# Fitting an antibody Fv to the strands and loops of TDRD12

A protein surface that mixes long, basic side chains with exposed backbone and patches of hydrocarbon poses an awkward problem: a binder has to cover the greasy parts without stranding the polar groups beside them. Our site is such a surface, on the putative ATP-dependent RNA helicase TDRD12 of Bombyx mori, and the binders are a ranked series of antibody Fv variants. Every structure and binding effect here is computed rather than measured.

Target sequence: LSKPKICWSQNKNTVKLKILIAGIEDYKLKIEDRAVAFSANHCDVEYGFKLELYGVVDVNKSRHSNKGQYVLVTMTKLMCRNWLALT

Starting Fv: VH: QVQLVQSGAEVKKPGASVKVSCKAFGYTFTGHFMHWVRQAPGQGLEWVGMINPNEGYTKYAQKFQGRVTMTRDTSISTAYMELSRLRSDDTAVYYCARWEEDWDFGAFDVWGQGTMVTVSS VL: DIQMTQSPSSVSASVGDRVTIACRASQDILSYLNWYQQRPGKAPQLLIYASSSLQSGVPSRFSGSGSGTDFTLTINSLQPEDFATYYCQQYNSFPYTFGGGTKLEIK

Structure prediction before any mutation:
Amino acid sequence: LSKPKICWSQNKNTVKLKILIAGIEDYKLKIEDRAVAFSANHCDVEYGFKLELYGVVDVNKSRHSNKGQYVLVTMTKLMCRNWLALT
Amino acid sequence: QVQLVQSGAEVKKPGASVKVSCKAFGYTFTGHFMHWVRQAPGQGLEWVGMINPNEGYTKYAQKFQGRVTMTRDTSISTAYMELSRLRSDDTAVYYCARWEEDWDFGAFDVWGQGTMVTVSS
Amino acid sequence: DIQMTQSPSSVSASVGDRVTIACRASQDILSYLNWYQQRPGKAPQLLIYASSSLQSGVPSRFSGSGSGTDFTLTINSLQPEDFATYYCQQYNSFPYTFGGGTKLEIK
Repeated sequence: LSKPKICWSQNKNTVKLKILIAGIEDYKLKIEDRAVAFSANHCDVEYGFKLELYGVVDVNKSRHSNKGQYVLVTMTKLMCRNWLALT
Repeated sequence: QVQLVQSGAEVKKPGASVKVSCKAFGYTFTGHFMHWVRQAPGQGLEWVGMINPNEGYTKYAQKFQGRVTMTRDTSISTAYMELSRLRSDDTAVYYCARWEEDWDFGAFDVWGQGTMVTVSS
Repeated sequence: DIQMTQSPSSVSASVGDRVTIACRASQDILSYLNWYQQRPGKAPQLLIYASSSLQSGVPSRFSGSGSGTDFTLTINSLQPEDFATYYCQQYNSFPYTFGGGTKLEIK
């Protein structure tokens, strides 16, 4: 199971995660209170990961979309403060 | 002075193929995705597809899947779009456009001059 | 696919007028919307990115607003060089799609 490259950024209210797979058609993404899981089949390669997050997110206010050049995950923090790391 | 320079106009018959080139100047070619957008005469803009010039990965709009191939040659900073089994409704100006992105906000900030492809019997 | 609908399809206005062009997305695209200007016979040029951010070198008479599904491009004090067709474009999700365009004609 291949792990795609990821990068992230934050402000006090949100954490954004880029999953760097260009041109993906289908993927599964699950956001939990303290975890995010990704899986996809792309170009005959199986991709996947699960991250245990540093802080707690509000699942109902979190979203994701296929931006073409990557998948963007935008997670709303439950407590508005900077995280020391993604995980 | 970032610039994209495209190959010249092409006249083709139905069933033929065309390959349009787009040479990049003034920036690191592998640092930006390259997209192709077309415009039929008197019509709007239609996205055709994209290529990651660093890795060569491509994605095409569904209507072109199976007929379009996008490639690049990083040694000469040039992207290519080849469209096969041409038909008259492929007559259009084909643009290459650089996607510039600041983390999650992006746009087509530089466009080539366009390449007219005319398909007629 | 996200459908982008522009209105009006064309508009005639005089130099000095204020013109507003609308763009509507078929689903929420947040602020992932760009505006382009295309003068006759030329390639499109970027005007506005991220819904409301002015591209470098673009005159301040251009402005963009909106989020979600409804967006506007405003040209304050129309100039002769603004005679062009204007396109919105979403990049919230693949595939990227353009509005049908608004042709601005000067009386």

Numbering runs sequentially along each chain and follows no antibody scheme. Binder residues carry VH or VL, and unprefixed residues belong to the target. Each design is compared with the parent sequence, meaning the best one so far.

## VL S93W

Provided VL S93W is present, the binder's hold on the target is predicted to tighten. The starting Fv, with serine at this CDR-L3 position, has no reliable placement, so there are no earlier contacts to compare. The tryptophan lies against target Ser65 and Asn66, and its broad indole plausibly gives the loop a footing on that strand. This design becomes the parent sequence.

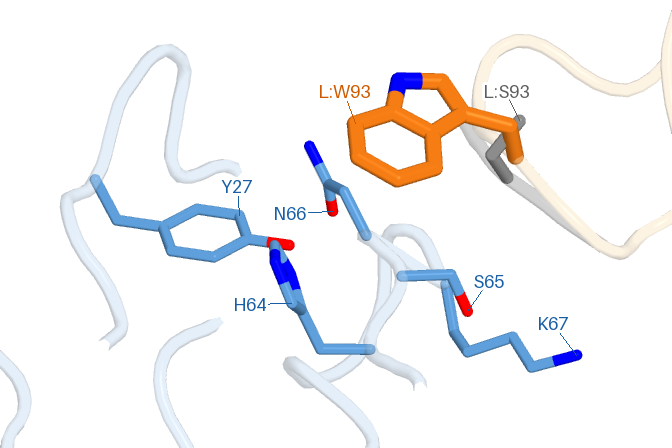
VL S93W, with the old side chain gray, the new one orange, and target Tyr27, His64, Ser65, Asn66 and Lys67 blue. The close-ups each come from a single predicted structure, whose polar contacts are dashed; the description keeps to bonds found in a majority of the models.

## VH E101Q

With VH E101Q, the story is that predicted binding is far worse. In the parent sequence, this CDR-H3 glutamate rests against target Tyr70 and hydrogen-bonds to it; with glutamine, no dependable pose emerges. The two side chains are nearly the same size, so the carboxylate may matter as the stronger hydrogen-bond acceptor. Glutamate stays.

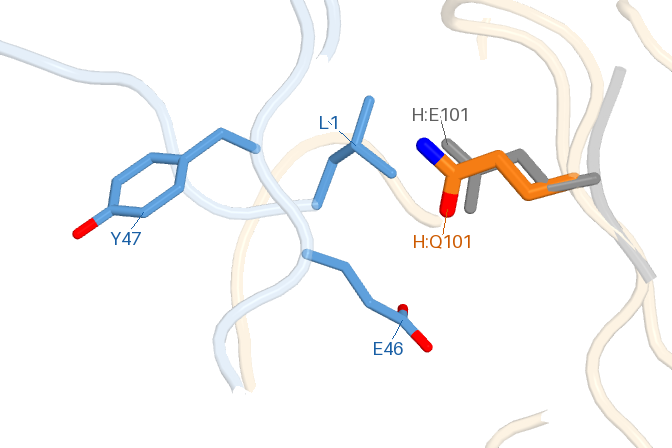
VH E101Q, with the old binder overlaid on the new pose and target Leu1, Glu46 and Tyr47 drawn.

## VH M50H and VH W103Y

The binder bearing VH M50H and VH W103Y is computed to fall far short of the parent sequence. VH Met50, in CDR-H2, touches target Gly68. VH Trp103, in CDR-H3, spreads across Cys7, Trp8, Ser9, Lys16 and Lys18, while its backbone hydrogen-bonds to Lys18 and Tyr70. The variant cannot be placed with confidence. Reduced hydrophobic coverage is a reasonable explanation, but we cannot divide the blame, and neither substitution is kept.

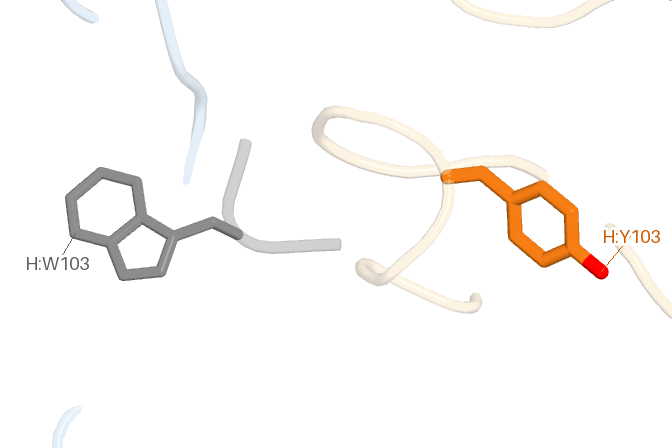
VH W103Y, with the old binder overlaid on the new pose.

## VH W103M

Consider VH W103M, which on its own greatly worsens predicted binding. The indole's extensive contact with the target strands gives way to an uncertain pose. Methionine is hydrophobic too, which suggests that this patch needs a broad, rigid face as well as grease. Tryptophan stays.

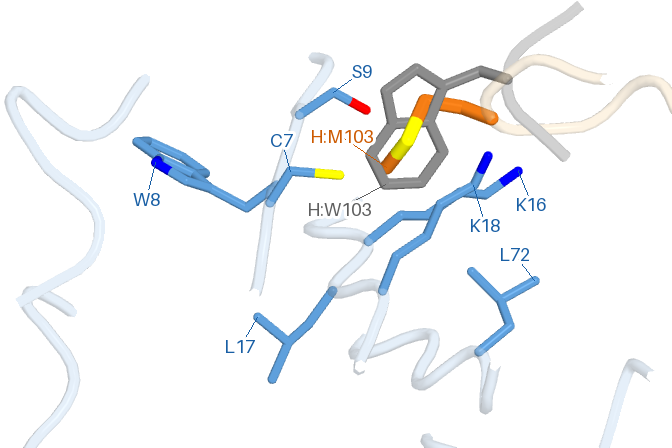
VH W103M beside target Cys7, Trp8, Ser9, Lys16, Leu17, Lys18 and Leu72.

## VH D104F

With VH D104F in place, the binder's hold is expected to loosen sharply. This CDR-H3 aspartate forms a salt bridge with target Lys16 and leans on Leu72, whereas the phenylalanine variant finds no convincing orientation. A ring might suit the leucine, but it adds bulk and cannot balance the lysine's charge. The substitution is dropped.

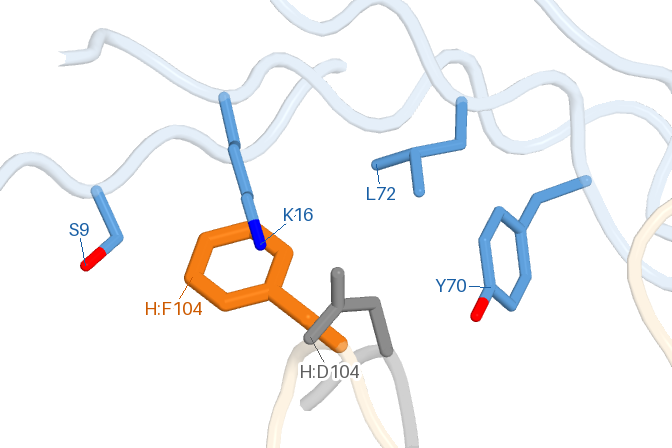
VH D104F with target Ser9, Lys16, Tyr70 and Leu72.

## VH F33W and VL L30S

Here is how VH F33W with VL L30S fares: it is predicted to bind better. In CDR-H1, tryptophan keeps the phenylalanine's contacts with target Ala22 and Gln69 and adds a hydrogen bond to Gln69. In CDR-L1, serine trades the leucine's packing against Arg63 for a hydrogen bond. Elsewhere, VL Tyr32 gains contact with Leu72, and VL Phe94 stops packing against Asn66. Either new polar contact could contribute, and both substitutions enter the parent sequence.

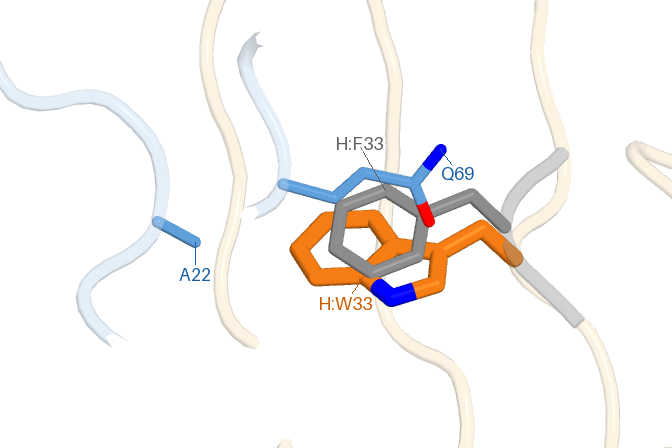
VH F33W beside target Ala22 and Gln69.

## VL F94H

The binder bearing VL F94H underperforms the parent sequence by a wide predicted margin. This CDR-L3 phenylalanine covers target Gly68 and makes a main-chain hydrogen bond with the backbone of Asn66. Histidine could in principle keep that bond, yet no trustworthy pose results. Its smaller, more polar ring may cover the glycine poorly, and phenylalanine is retained.

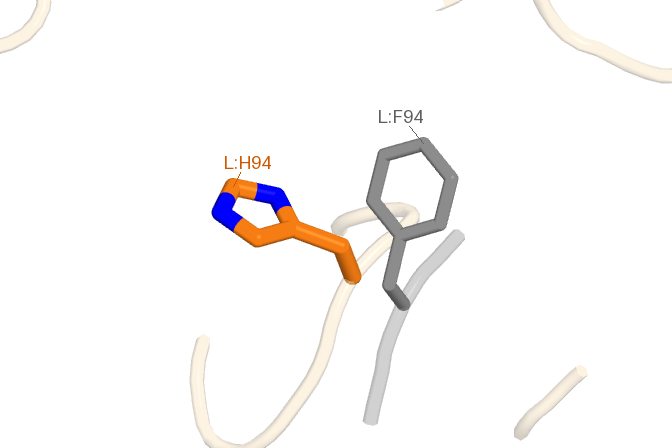
VL F94H, with the old binder superimposed on the new pose.

## VH M50Q and VL Y32M

Take VH M50Q with VL Y32M, a pair that makes modelled binding far worse. In the parent sequence, VH Met50 sits against target Gly68 and Gln69, and VL Tyr32, in CDR-L1, against Lys67 and Leu72. The variant adopts a different pose, in which the glutamine has no lasting partner and the methionine only grazes Asn11. Both original residues probably help seat this target loop, though their roles are not separated. Neither substitution is kept.

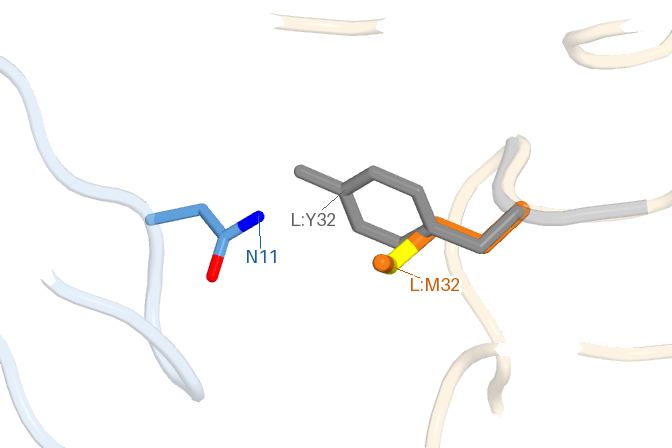
VL Y32M near target Asn11, with the old binder overlaid on the new pose.

## VH E101M

Once VH E101M is present, the predicted hold loosens greatly. The glutamate's hydrogen bond and packing with target Tyr70 give way to an unresolved pose. Together with the glutamine result, this suggests that a side chain of similar length is not enough without the carboxylate. The parent sequence stands.

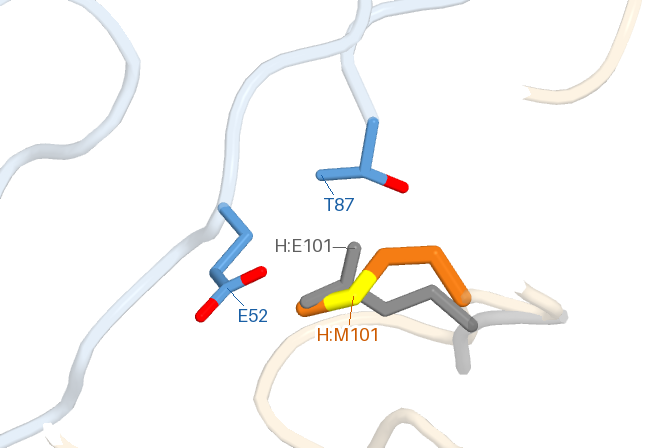
VH E101M, with the old binder superimposed on the new pose and target Glu52 and Thr87 drawn.

## VH D104M

The verdict on VH D104M is much weaker predicted binding. The aspartate now touches target Lys16 and Leu72, pairs with the charge of Lys16 and hydrogen-bonds through its backbone to Lys67. Methionine leaves the Fv without a reliable placement. Since a flexible hydrophobe fares poorly just as a rigid one does, the missing charge is the likeliest common cause. Aspartate stays.

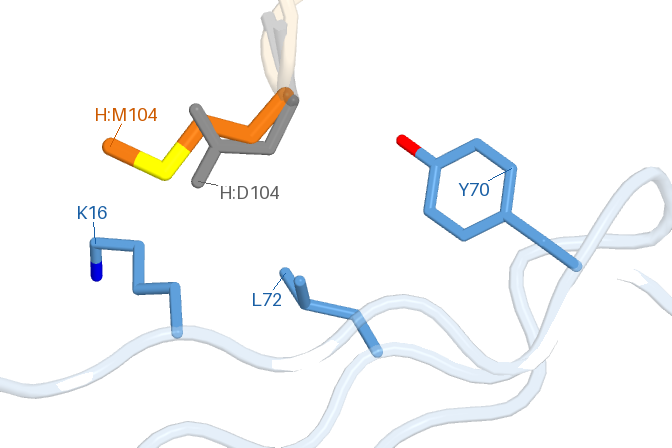
VH D104M with target Lys16, Tyr70 and Leu72.

## VH M50W and VL N92D

The binder bearing VH M50W and VL N92D is predicted to far outperform the parent sequence. The tryptophan meets target Gly68 and Gln69, as methionine does, but offers a larger face. In CDR-L3, aspartate preserves the asparagine's backbone and side-chain hydrogen bonds to Ser65 and adds a salt bridge with Arg63. The backbone of VL Asp28 also gains a hydrogen bond to Arg63, while VH Trp33 loses its bond to Gln69. Charge pairing and fuller packing may both help, and the substitutions are carried forward together.

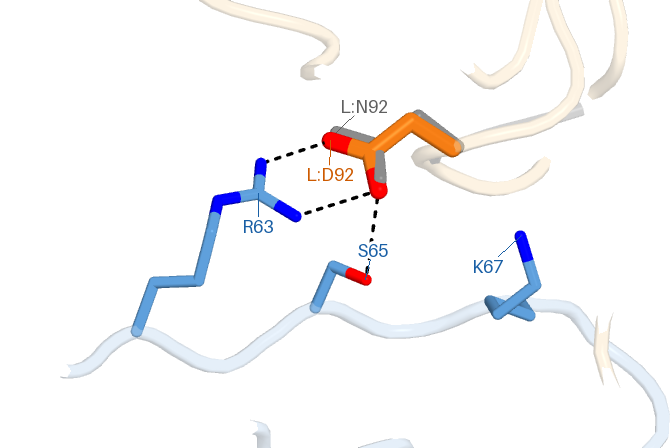
VL N92D beside target Arg63, Ser65 and Lys67.

## VL I29S and VL D92S

Consider VL I29S with VL D92S, which slightly worsens predicted binding. VL Ile29, in CDR-L1, only brushes target Arg63, and its replacement makes no persistent contact. VL Ser92 keeps the backbone bond to Ser65 but loses the side-chain bond and the Arg63 salt bridge.

Across the interface, VH Trp50 shifts from Gly68 and Gln69 to Ala22 and Gly23, VH Tyr57 reaches Gly23, and VH Lys59 loses its bond to that glycine's backbone. The small penalty suggests that the salt bridge is helpful but dispensable. The parent sequence is retained.

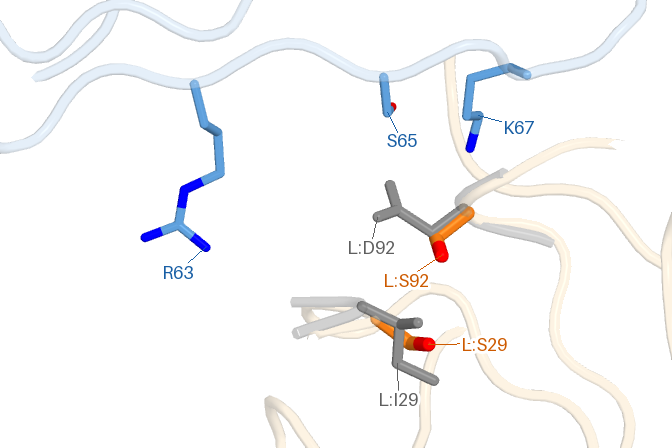
VL D92S and VL I29S with target Arg63, Ser65 and Lys67.

## VH E101K and VL D92N

With VH E101K and VL D92N present, the hold is computed to loosen drastically. VH Lys101 gives up the glutamate's contacts with target Tyr70 and brings a positive charge close to Lys18. VL Asn92 keeps the bonds to Ser65 but lacks the salt bridge, and VL Asp28 loses its backbone bond to Arg63. VH Trp50 again moves to Ala22 and Gly23, and VH Tyr57 to Gly23.

Losing the salt bridge costs little in the previous design, so the lysine is the stronger suspect, although it is not tested alone. Both substitutions are dropped.

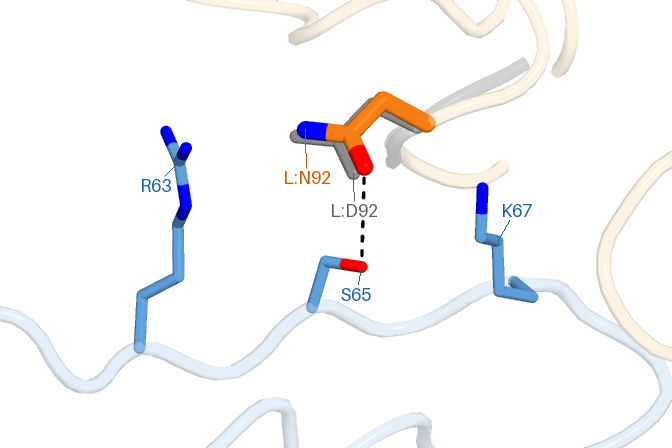
VL D92N with target Arg63, Ser65 and Lys67.

## VH W33N and VL W93T

For VH W33N with VL W93T, the upshot is worse predicted binding. VH Trp33 rests on target Ala22 and Gln69, whereas asparagine scarcely reaches Gln69. VL Trp93 covers Tyr27, Ser65 and Asn66, whereas threonine only skims the latter two. VH Lys59 also loses its contacts with Gly23 and its salt bridge with Glu25.

In return, VH Tyr57 hydrogen-bonds to the Gly23 backbone, VH Trp103 touches Leu72, and VL Asp28 forms a salt bridge with Arg63. These gains apparently cannot make up for the losses, and neither substitution is kept.

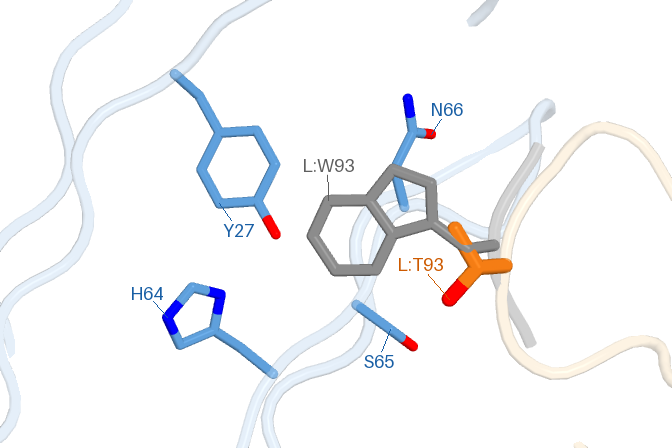
VL W93T beside target Tyr27, His64, Ser65 and Asn66.

## What TDRD12 asks of a binder

The best design carries VH F33W and M50W with VL L30S, N92D and S93W. It ranks far above the start, and its interface is predicted with confidence.

Final Fv: VH: QVQLVQSGAEVKKPGASVKVSCKAFGYTFTGHWMHWVRQAPGQGLEWVGWINPNEGYTKYAQKFQGRVTMTRDTSISTAYMELSRLRSDDTAVYYCARWEEDWDFGAFDVWGQGTMVTVSS VL: DIQMTQSPSSVSASVGDRVTIACRASQDISSYLNWYQQRPGKAPQLLIYASSSLQSGVPSRFSGSGSGTDFTLTINSLQPEDFATYYCQQYDWFPYTFGGGTKLEIK

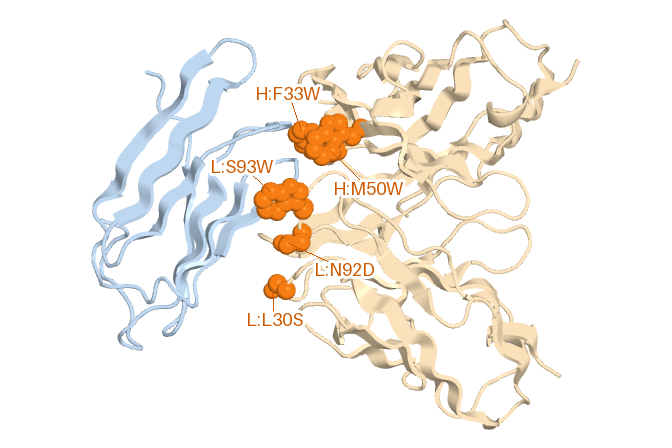
The final complex, with the target pale blue, the binder pale orange, and side chains that differ from the start as orange spheres.

In CDR-H3, the predictions favor VH Glu101 against target Tyr70, VH Trp103 across the strands, and VH Asp104 paired with Lys16. In CDR-L3, they favor large aromatics, with VL Trp93 over Ser65 and Asn66 and VL Phe94 over Gly68. Single substitutions support each of these preferences.

Paired substitutions give less direct support to tryptophans at VH 33 and 50, tyrosine at VL 32, and an aspartate at VL 92 facing Arg63. VH Lys59 pairs with Glu25, and VL Tyr91 and VL Tyr96 hydrogen-bond to Lys67, but these positions are untested.

The predictions argue against neutralizing either of those CDR-H3 acids, placing a positive charge near Lys18, or exchanging the contacting aromatics for smaller or more polar side chains. They favor broad rings over the target's strands and loops, with carboxylates placed to meet its basic residues and Tyr70.